Scientist: How does a binder grip a surface that mixes hydroxyls and backbone groups, which need hydrogen-bond partners, with greasy prolines and leucines? The target is a carboxypeptidase-like regulatory domain-containing protein from Hymenobacter.

Its sequence: MRILLGALLILLLNLAARPGWAQTSTPYPPLTGQVVNSGHRPLAGVSILVMGTTLSTTANWEGAFLLPVPGPGTYSLRFDYPAHLLTDVVVTDTTRRPLRVTLFSTQPPVRARRPKS

The starting 93-residue minibinder: SKKKKIIKKATKKYKKFKKEMKKLIKDSGKEDSELVKMLDRTLGQNFQQLIAKVKNADDDDDDDDDEFEKKVDEAVDQLFSIYKNSYEYLLSQ

This is the structural model for those sequences.
Amino acid sequence: MRILLGALLILLLNLAARPGWAQTSTPYPPLTGQVVNSGHRPLAGVSILVMGTTLSTTANWEGAFLLPVPGPGTYSLRFDYPAHLLTDVVVTDTTRRPLRVTLFSTQPPVRARRPKS
Amino acid sequence: SKKKKIIKKATKKYKKFKKEMKKLIKDSGKEDSELVKMLDRTLGQNFQQLIAKVKNADDDDDDDDDEFEKKVDEAVDQLFSIYKNSYEYLLSQ
Repeated sequence: MRILLGALLILLLNLAARPGWAQTSTPYPPLTGQVVNSGHRPLAGVSILVMGTTLSTTANWEGAFLLPVPGPGTYSLRFDYPAHLLTDVVVTDTTRRPLRVTLFSTQPPVRARRPKS
Repeated sequence: SKKKKIIKKATKKYKKFKKEMKKLIKDSGKEDSELVKMLDRTLGQNFQQLIAKVKNADDDDDDDDDEFEKKVDEAVDQLFSIYKNSYEYLLSQ
């Protein structure tokens, strides 16, 4: 019974239980980027989560996002937006920044409906 | 309740952290930086999400109420450590 609902608490605390940050390390830059649709237009309000953690952010009105991370390493980012495919992006120390992420709609274009007179 | 005390402690730490970062920003003169403004906004969002998870934690939790409080406190401290690193980075640019 207890096992059934403990997953949310474990996920919340996994970031806190990840040692490895050096107190004296040079500050690591936050991850920055922009989220656009397939037409290259910004998507406001996209949710970005560092998978396996509770750390997240949202894209602003220009589709821009800023996500502080604990330090160097590899991060799996999940981009979630209504009526768009969930998109996972792996970011490493060599990934070009700022990031540019394209999300694809799961719905047919409204303007592409068959025309009526 | 235990969640209420945990949230109150975390909120006190959050207000103290915000005051410290506000001073750091003012001393650097970068109050108008777009990236600093985004840090401020996302700090609030991440803290609110952490608090929401505490509020929504299953009341059918184990006998580990003290362990839950400790883990929440550590998560709060780690969130602020991550953000302090990013503030220091951006303000040094």

Colleague: The binder's second helix lies mainly along the target's strands, and its third against proline-rich loops. All the structures and binding outcomes here are computed predictions, not measurements.

Scientist: Each round builds on the best so far, the working design. Is it worth changing N to S at position 85 and E to A at position 88?

Colleague: Probably, yes. A gain in binding is predicted. On the third helix, S85 keeps N85's hydrogen bond to the target's Y28 backbone, adds one to the T26 backbone, and pairs backbone to backbone with Y28. A88 touches target P27 as E88 does. Smaller side chains may let the loop settle closer, though neither mutation can be credited alone. Both enter the working design.

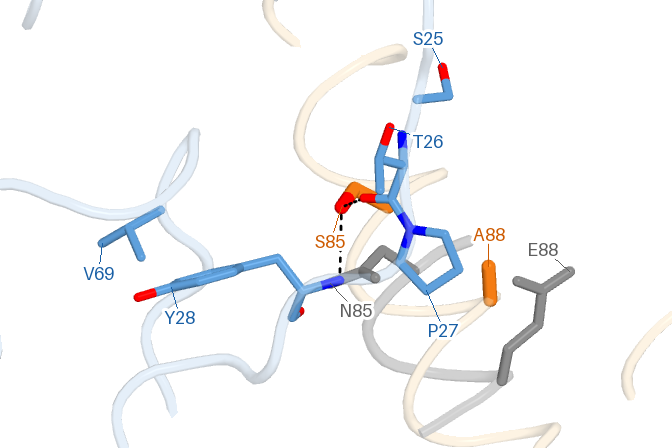
N to S at position 85 and E to A at position 88, with old side chains gray, new ones orange, and target S25, T26, P27 and Y28 blue. Here and below, any dashes link polar atoms that lie close in one sampled model; the description keeps to bonds found in a majority of the models.

Scientist: What is expected from N to L at position 46, A to Y at position 75 and S to T at position 85?

Colleague: Probably much diminished binding, with no reliable placement of the binder. Leucine's side chain cannot replace N46's hydrogen bond to the target's S56 backbone, and threonine might crowd the loop that S85 holds. A75 has no stable contact to lose. The blame cannot be divided.

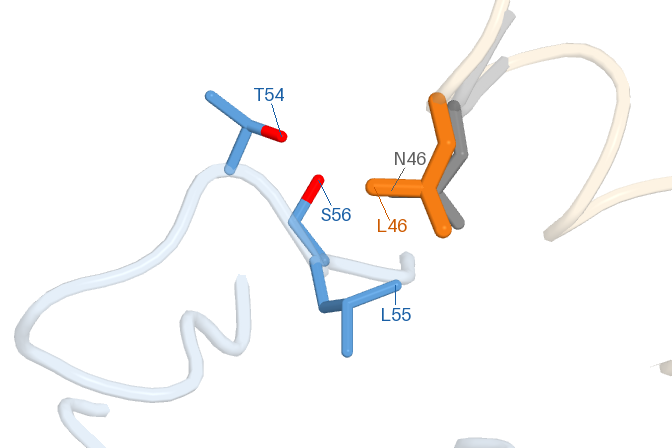
N to L at position 46, overlaid on the earlier pose beside target T54, L55 and S56.

Scientist: Weaker or stronger with D to W at position 61?

Colleague: Weaker, by prediction. D61, in a binder loop, grazes target R2 and L5, while tryptophan finds no lasting partner. Losing a negative charge near arginine may matter, but the evidence is thin.

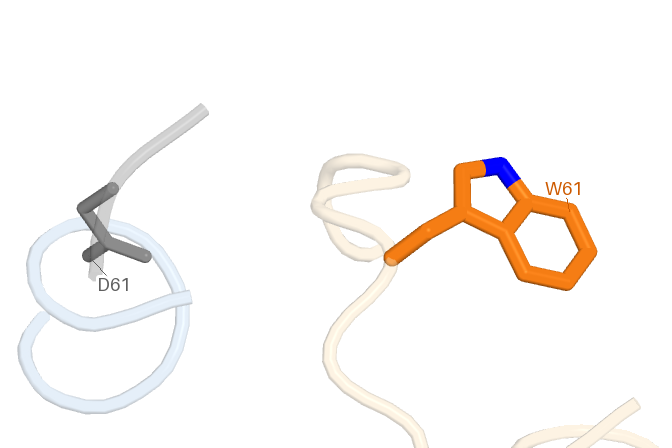
D to W at position 61, with no target residue near enough to draw.

Scientist: Is D to Q at position 58 worth making?

Colleague: Not for binding; no change is expected. Neither residue engages the target from this loop. Binder S81 loses its hydrogen bond to target S25, apparently at little cost. D58 stays.

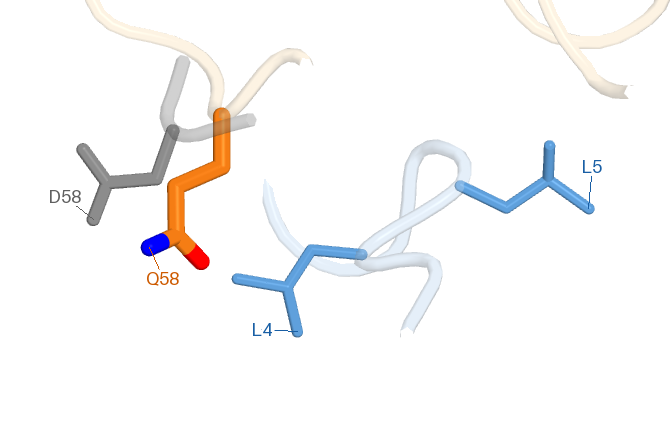
D to Q at position 58, with target L4 and L5.

Scientist: What should follow from D to Y at position 61 and Q to F at position 78?

Colleague: A large predicted drop in binding. F78 gives the third helix a new contact with target P70, but Y61 loses aspartate's light touch on the target, and binder S85 loses its backbone pairing with target Y28. An added hydrophobic contact guarantees nothing.

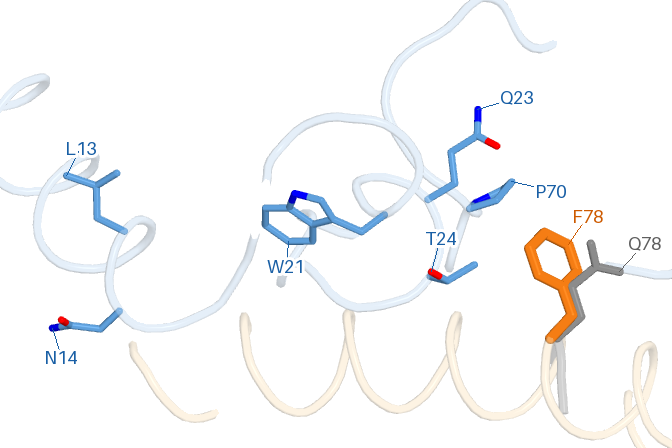
Q to F at position 78, with target residues including W21 and P70.

Scientist: Weaker or stronger with R to Q at position 41 and D to S at position 62?

Colleague: Neither, as modelled. On the second helix, Q41 gives up arginine's hydrogen bonds to target T58, while loop position 62 has no regular partner either way. Those bonds seem dispensable, perhaps because water serves about as well. The working design stands.

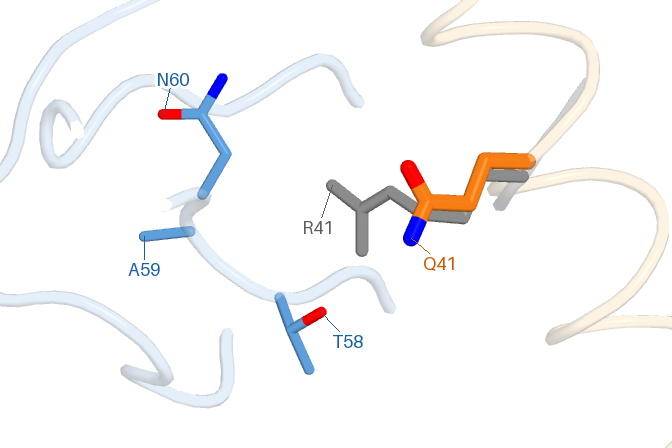
R to Q at position 41, with target T58, A59 and N60.

Scientist: Are D to E at position 62 and L to Y at position 90 worthwhile?

Colleague: Probably not; binding is predicted to fall sharply. E62 stays unengaged. Near the third helix's end, Y90 retains leucine's contact with target P30 and also reaches L66, so the contacts don't explain the fall.

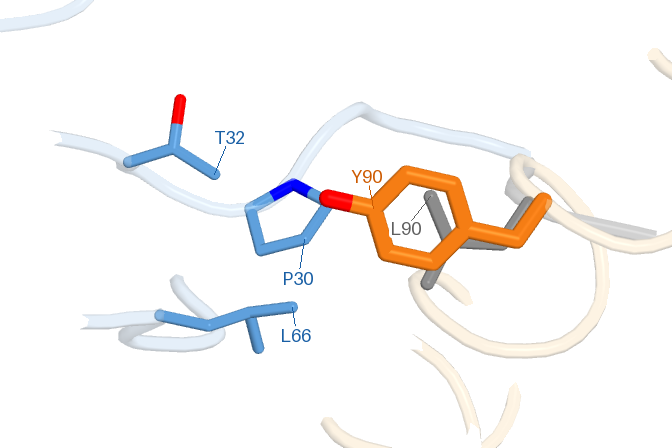
L to Y at position 90, with target P30, T32 and L66.

Scientist: What is the expected outcome of A to W at position 88?

Colleague: Probably greatly reduced binding. Both residues rest against target P27, but with tryptophan the binder shifts, and its S81, K84 and S85 lose contacts with target S25 and T26. The large ring seems to fit poorly beside this loop.

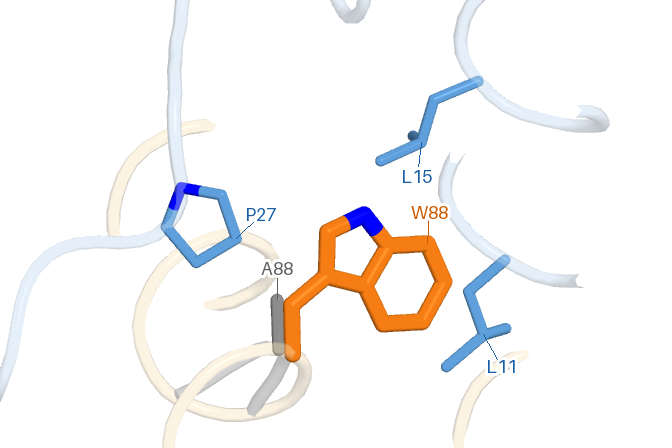
A to W at position 88, with target L11, L15 and P27.

Scientist: Weaker or stronger with L to A at position 50?

Colleague: Neither is predicted. This second-helix position makes no consistent target contact with either side chain, and the interface is unchanged. L50 remains.

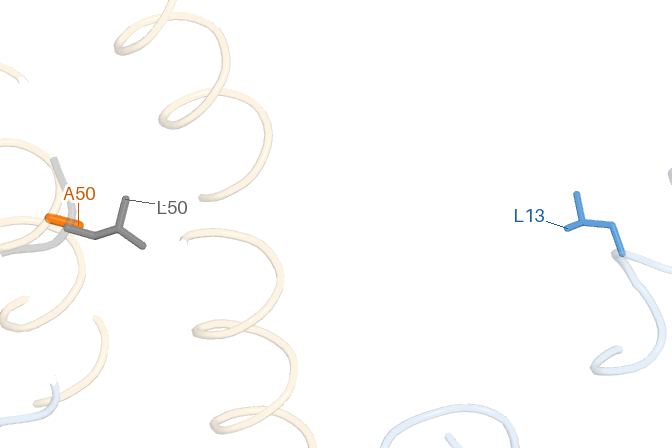
L to A at position 50, with target L13.

Scientist: Is it worth combining N to S at position 46, D to L at position 61 and Y to Q at position 83?

Colleague: Probably not; predicted binding collapses, and no dependable complex emerges. The round puts at risk N46's hold on target L55 and S56, Y83's packing against target P68, and D61's faint contacts. Any of these could contribute.

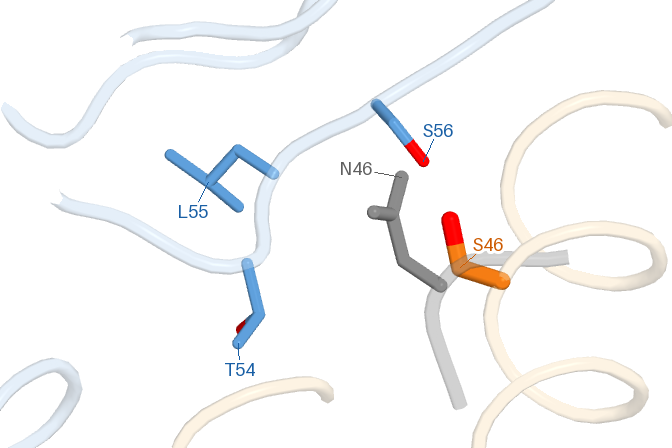
N to S at position 46, with target T54, L55 and S56.

Scientist: What do you expect from M to Y at position 38, D to W at position 62 and Y to V at position 83?

Colleague: Much poorer binding is expected. On the second helix, M38 covers target A64, F65 and L66; tyrosine trades F65 for N60. V83 only brushes target P68, and position 62 still has no partner. Poorer packing at 38 or 83 is a plausible cause.

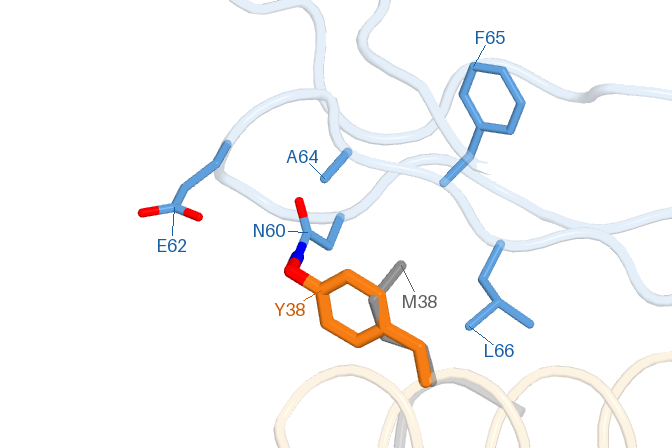
M to Y at position 38, with target N60, A64, F65 and L66.

Scientist: Weaker or stronger with Y to H at position 83?

Colleague: Stronger, in the prediction. Histidine keeps a ring against target P68, and binder T42 gains hydrogen bonds to target T57 and the L66 backbone, though some contacts with target S25 and T26 go. A smaller ring may let the second helix seat better. Those T42 bonds also appear in the previous round, so they aren't sufficient alone. H83 joins the working design.

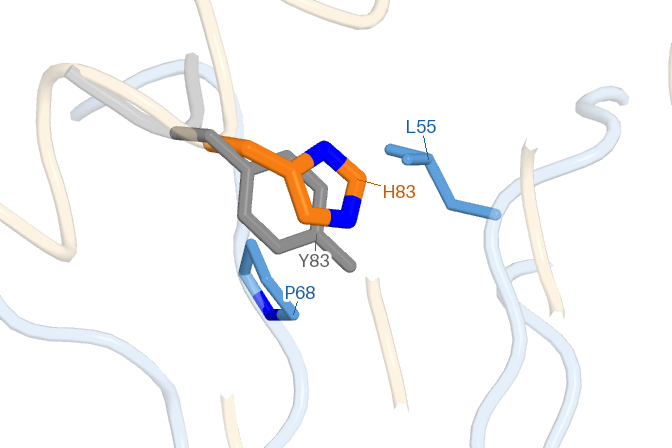
Y to H at position 83, with target L55 and P68.

Scientist: Would L to M at position 39, Q to N at position 49 and S to R at position 86 pay off?

Colleague: Probably not; a steep loss of binding is predicted, leaving the binder's position uncertain. Beforehand, L39 touches target L66, Q49 bonds to target S56, and S86 sits against target P30. A long, charged arginine may not fit among the prolines, but this round doesn't isolate it.

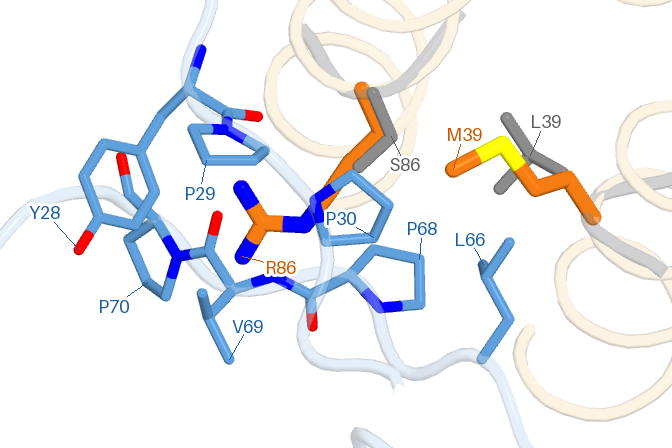
S to R at position 86 and L to M at position 39, overlaid on the earlier pose near target P30, L66 and P68.

Scientist: What is the outlook for S to H at position 81 and L to I at position 90?

Colleague: Binding is expected to stay about the same. On the third helix, S81 skims target W21, whereas H81 leans on target T24. I90 preserves leucine's contact with target P30, as suits a similar aliphatic side chain. Neither mutation is kept.

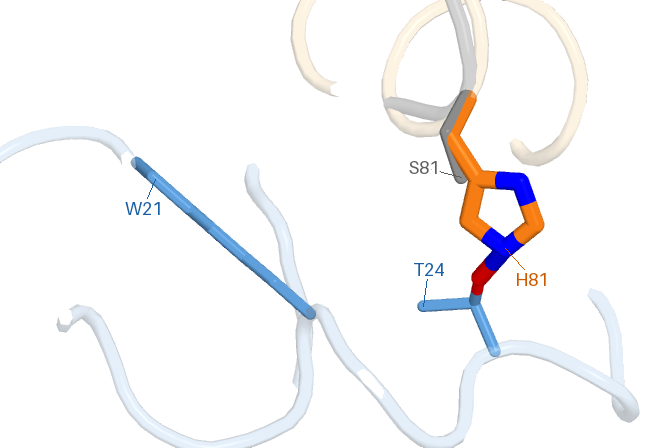
S to H at position 81, with target W21 and T24.

Scientist: Weaker or stronger with I to E at position 82?

Colleague: Weaker, as computed. From the third helix, I82 nestles among target L55, P68, V69 and P70. Glutamate retains only P70, and the binder moves. This hydrophobic patch probably cannot repay the cost of stripping water from a carboxylate.

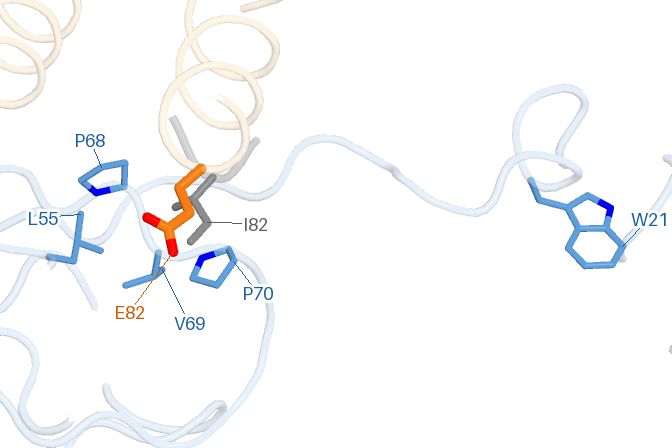
I to E at position 82, with target L55, P68, V69 and P70.

Scientist: Are Q to N at position 49, A to Q at position 52 and K to A at position 84 worth it?

Colleague: Probably, yes. Binding is predicted to improve. N49 keeps the hydrogen bond to target S56, position 52 remains unengaged, and A84 lightly meets target S25, where K84 has no lasting contact. The binder shifts, bringing its first-helix K13 and F17 against target W21. Covering that ring may help, but no single mutation earns the credit. All three are kept.

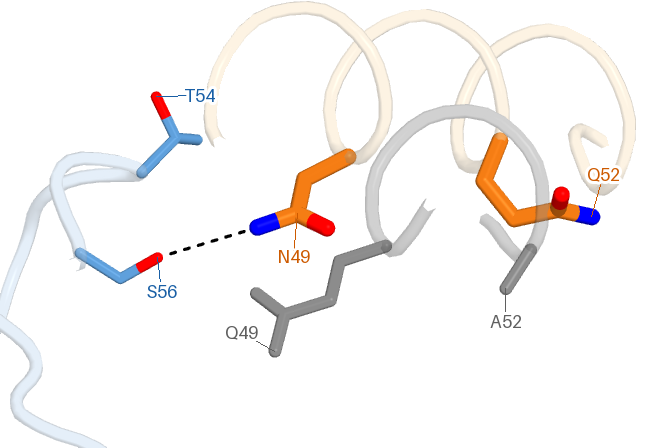
Q to N at position 49 and A to Q at position 52, with target T54 and S56.

Scientist: Which design comes out best overall?

Colleague: That one, carrying N49, Q52, H83, A84, S85 and A88. Its predicted binding is far better than the start's, and its interface is confidently modelled.

Its sequence: SKKKKIIKKATKKYKKFKKEMKKLIKDSGKEDSELVKMLDRTLGQNFQNLIQKVKNADDDDDDDDDEFEKKVDEAVDQLFSIHASSYAYLLSQ

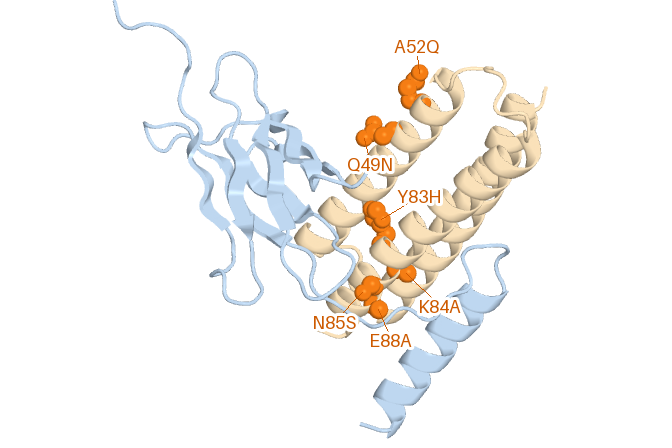
The final complex, with the target pale blue, the binder pale orange and side chains that differ from the start as orange spheres.

Scientist: So what does this target want from a binder?

Colleague: Along the strands, the predictions favor hydrophobic binder residues L35, M38 and L39 around target L66, then polar T42, Q45, N46 and N49 bonding to target S56 through T58. Against the prolines, they favor hydrophobic I82, a compact ring at 83, small residues at 85, 86 and 88, and leucine or isoleucine at 90. Binder Y89 covers target P27 through P29, and binder K13, F17 and F80 meet target W21, though these positions go untested.

Single mutations argue against negative charge at binder position 82 and tryptophan at 61 or 88. Replacing N46 or putting bulky residues at 38, 78, 86 or 90 also looks risky, but only on the evidence of combined mutations. Overall, the predictions favor close-fitting side chains and hydrogen bonds to the target's backbone over added bulk.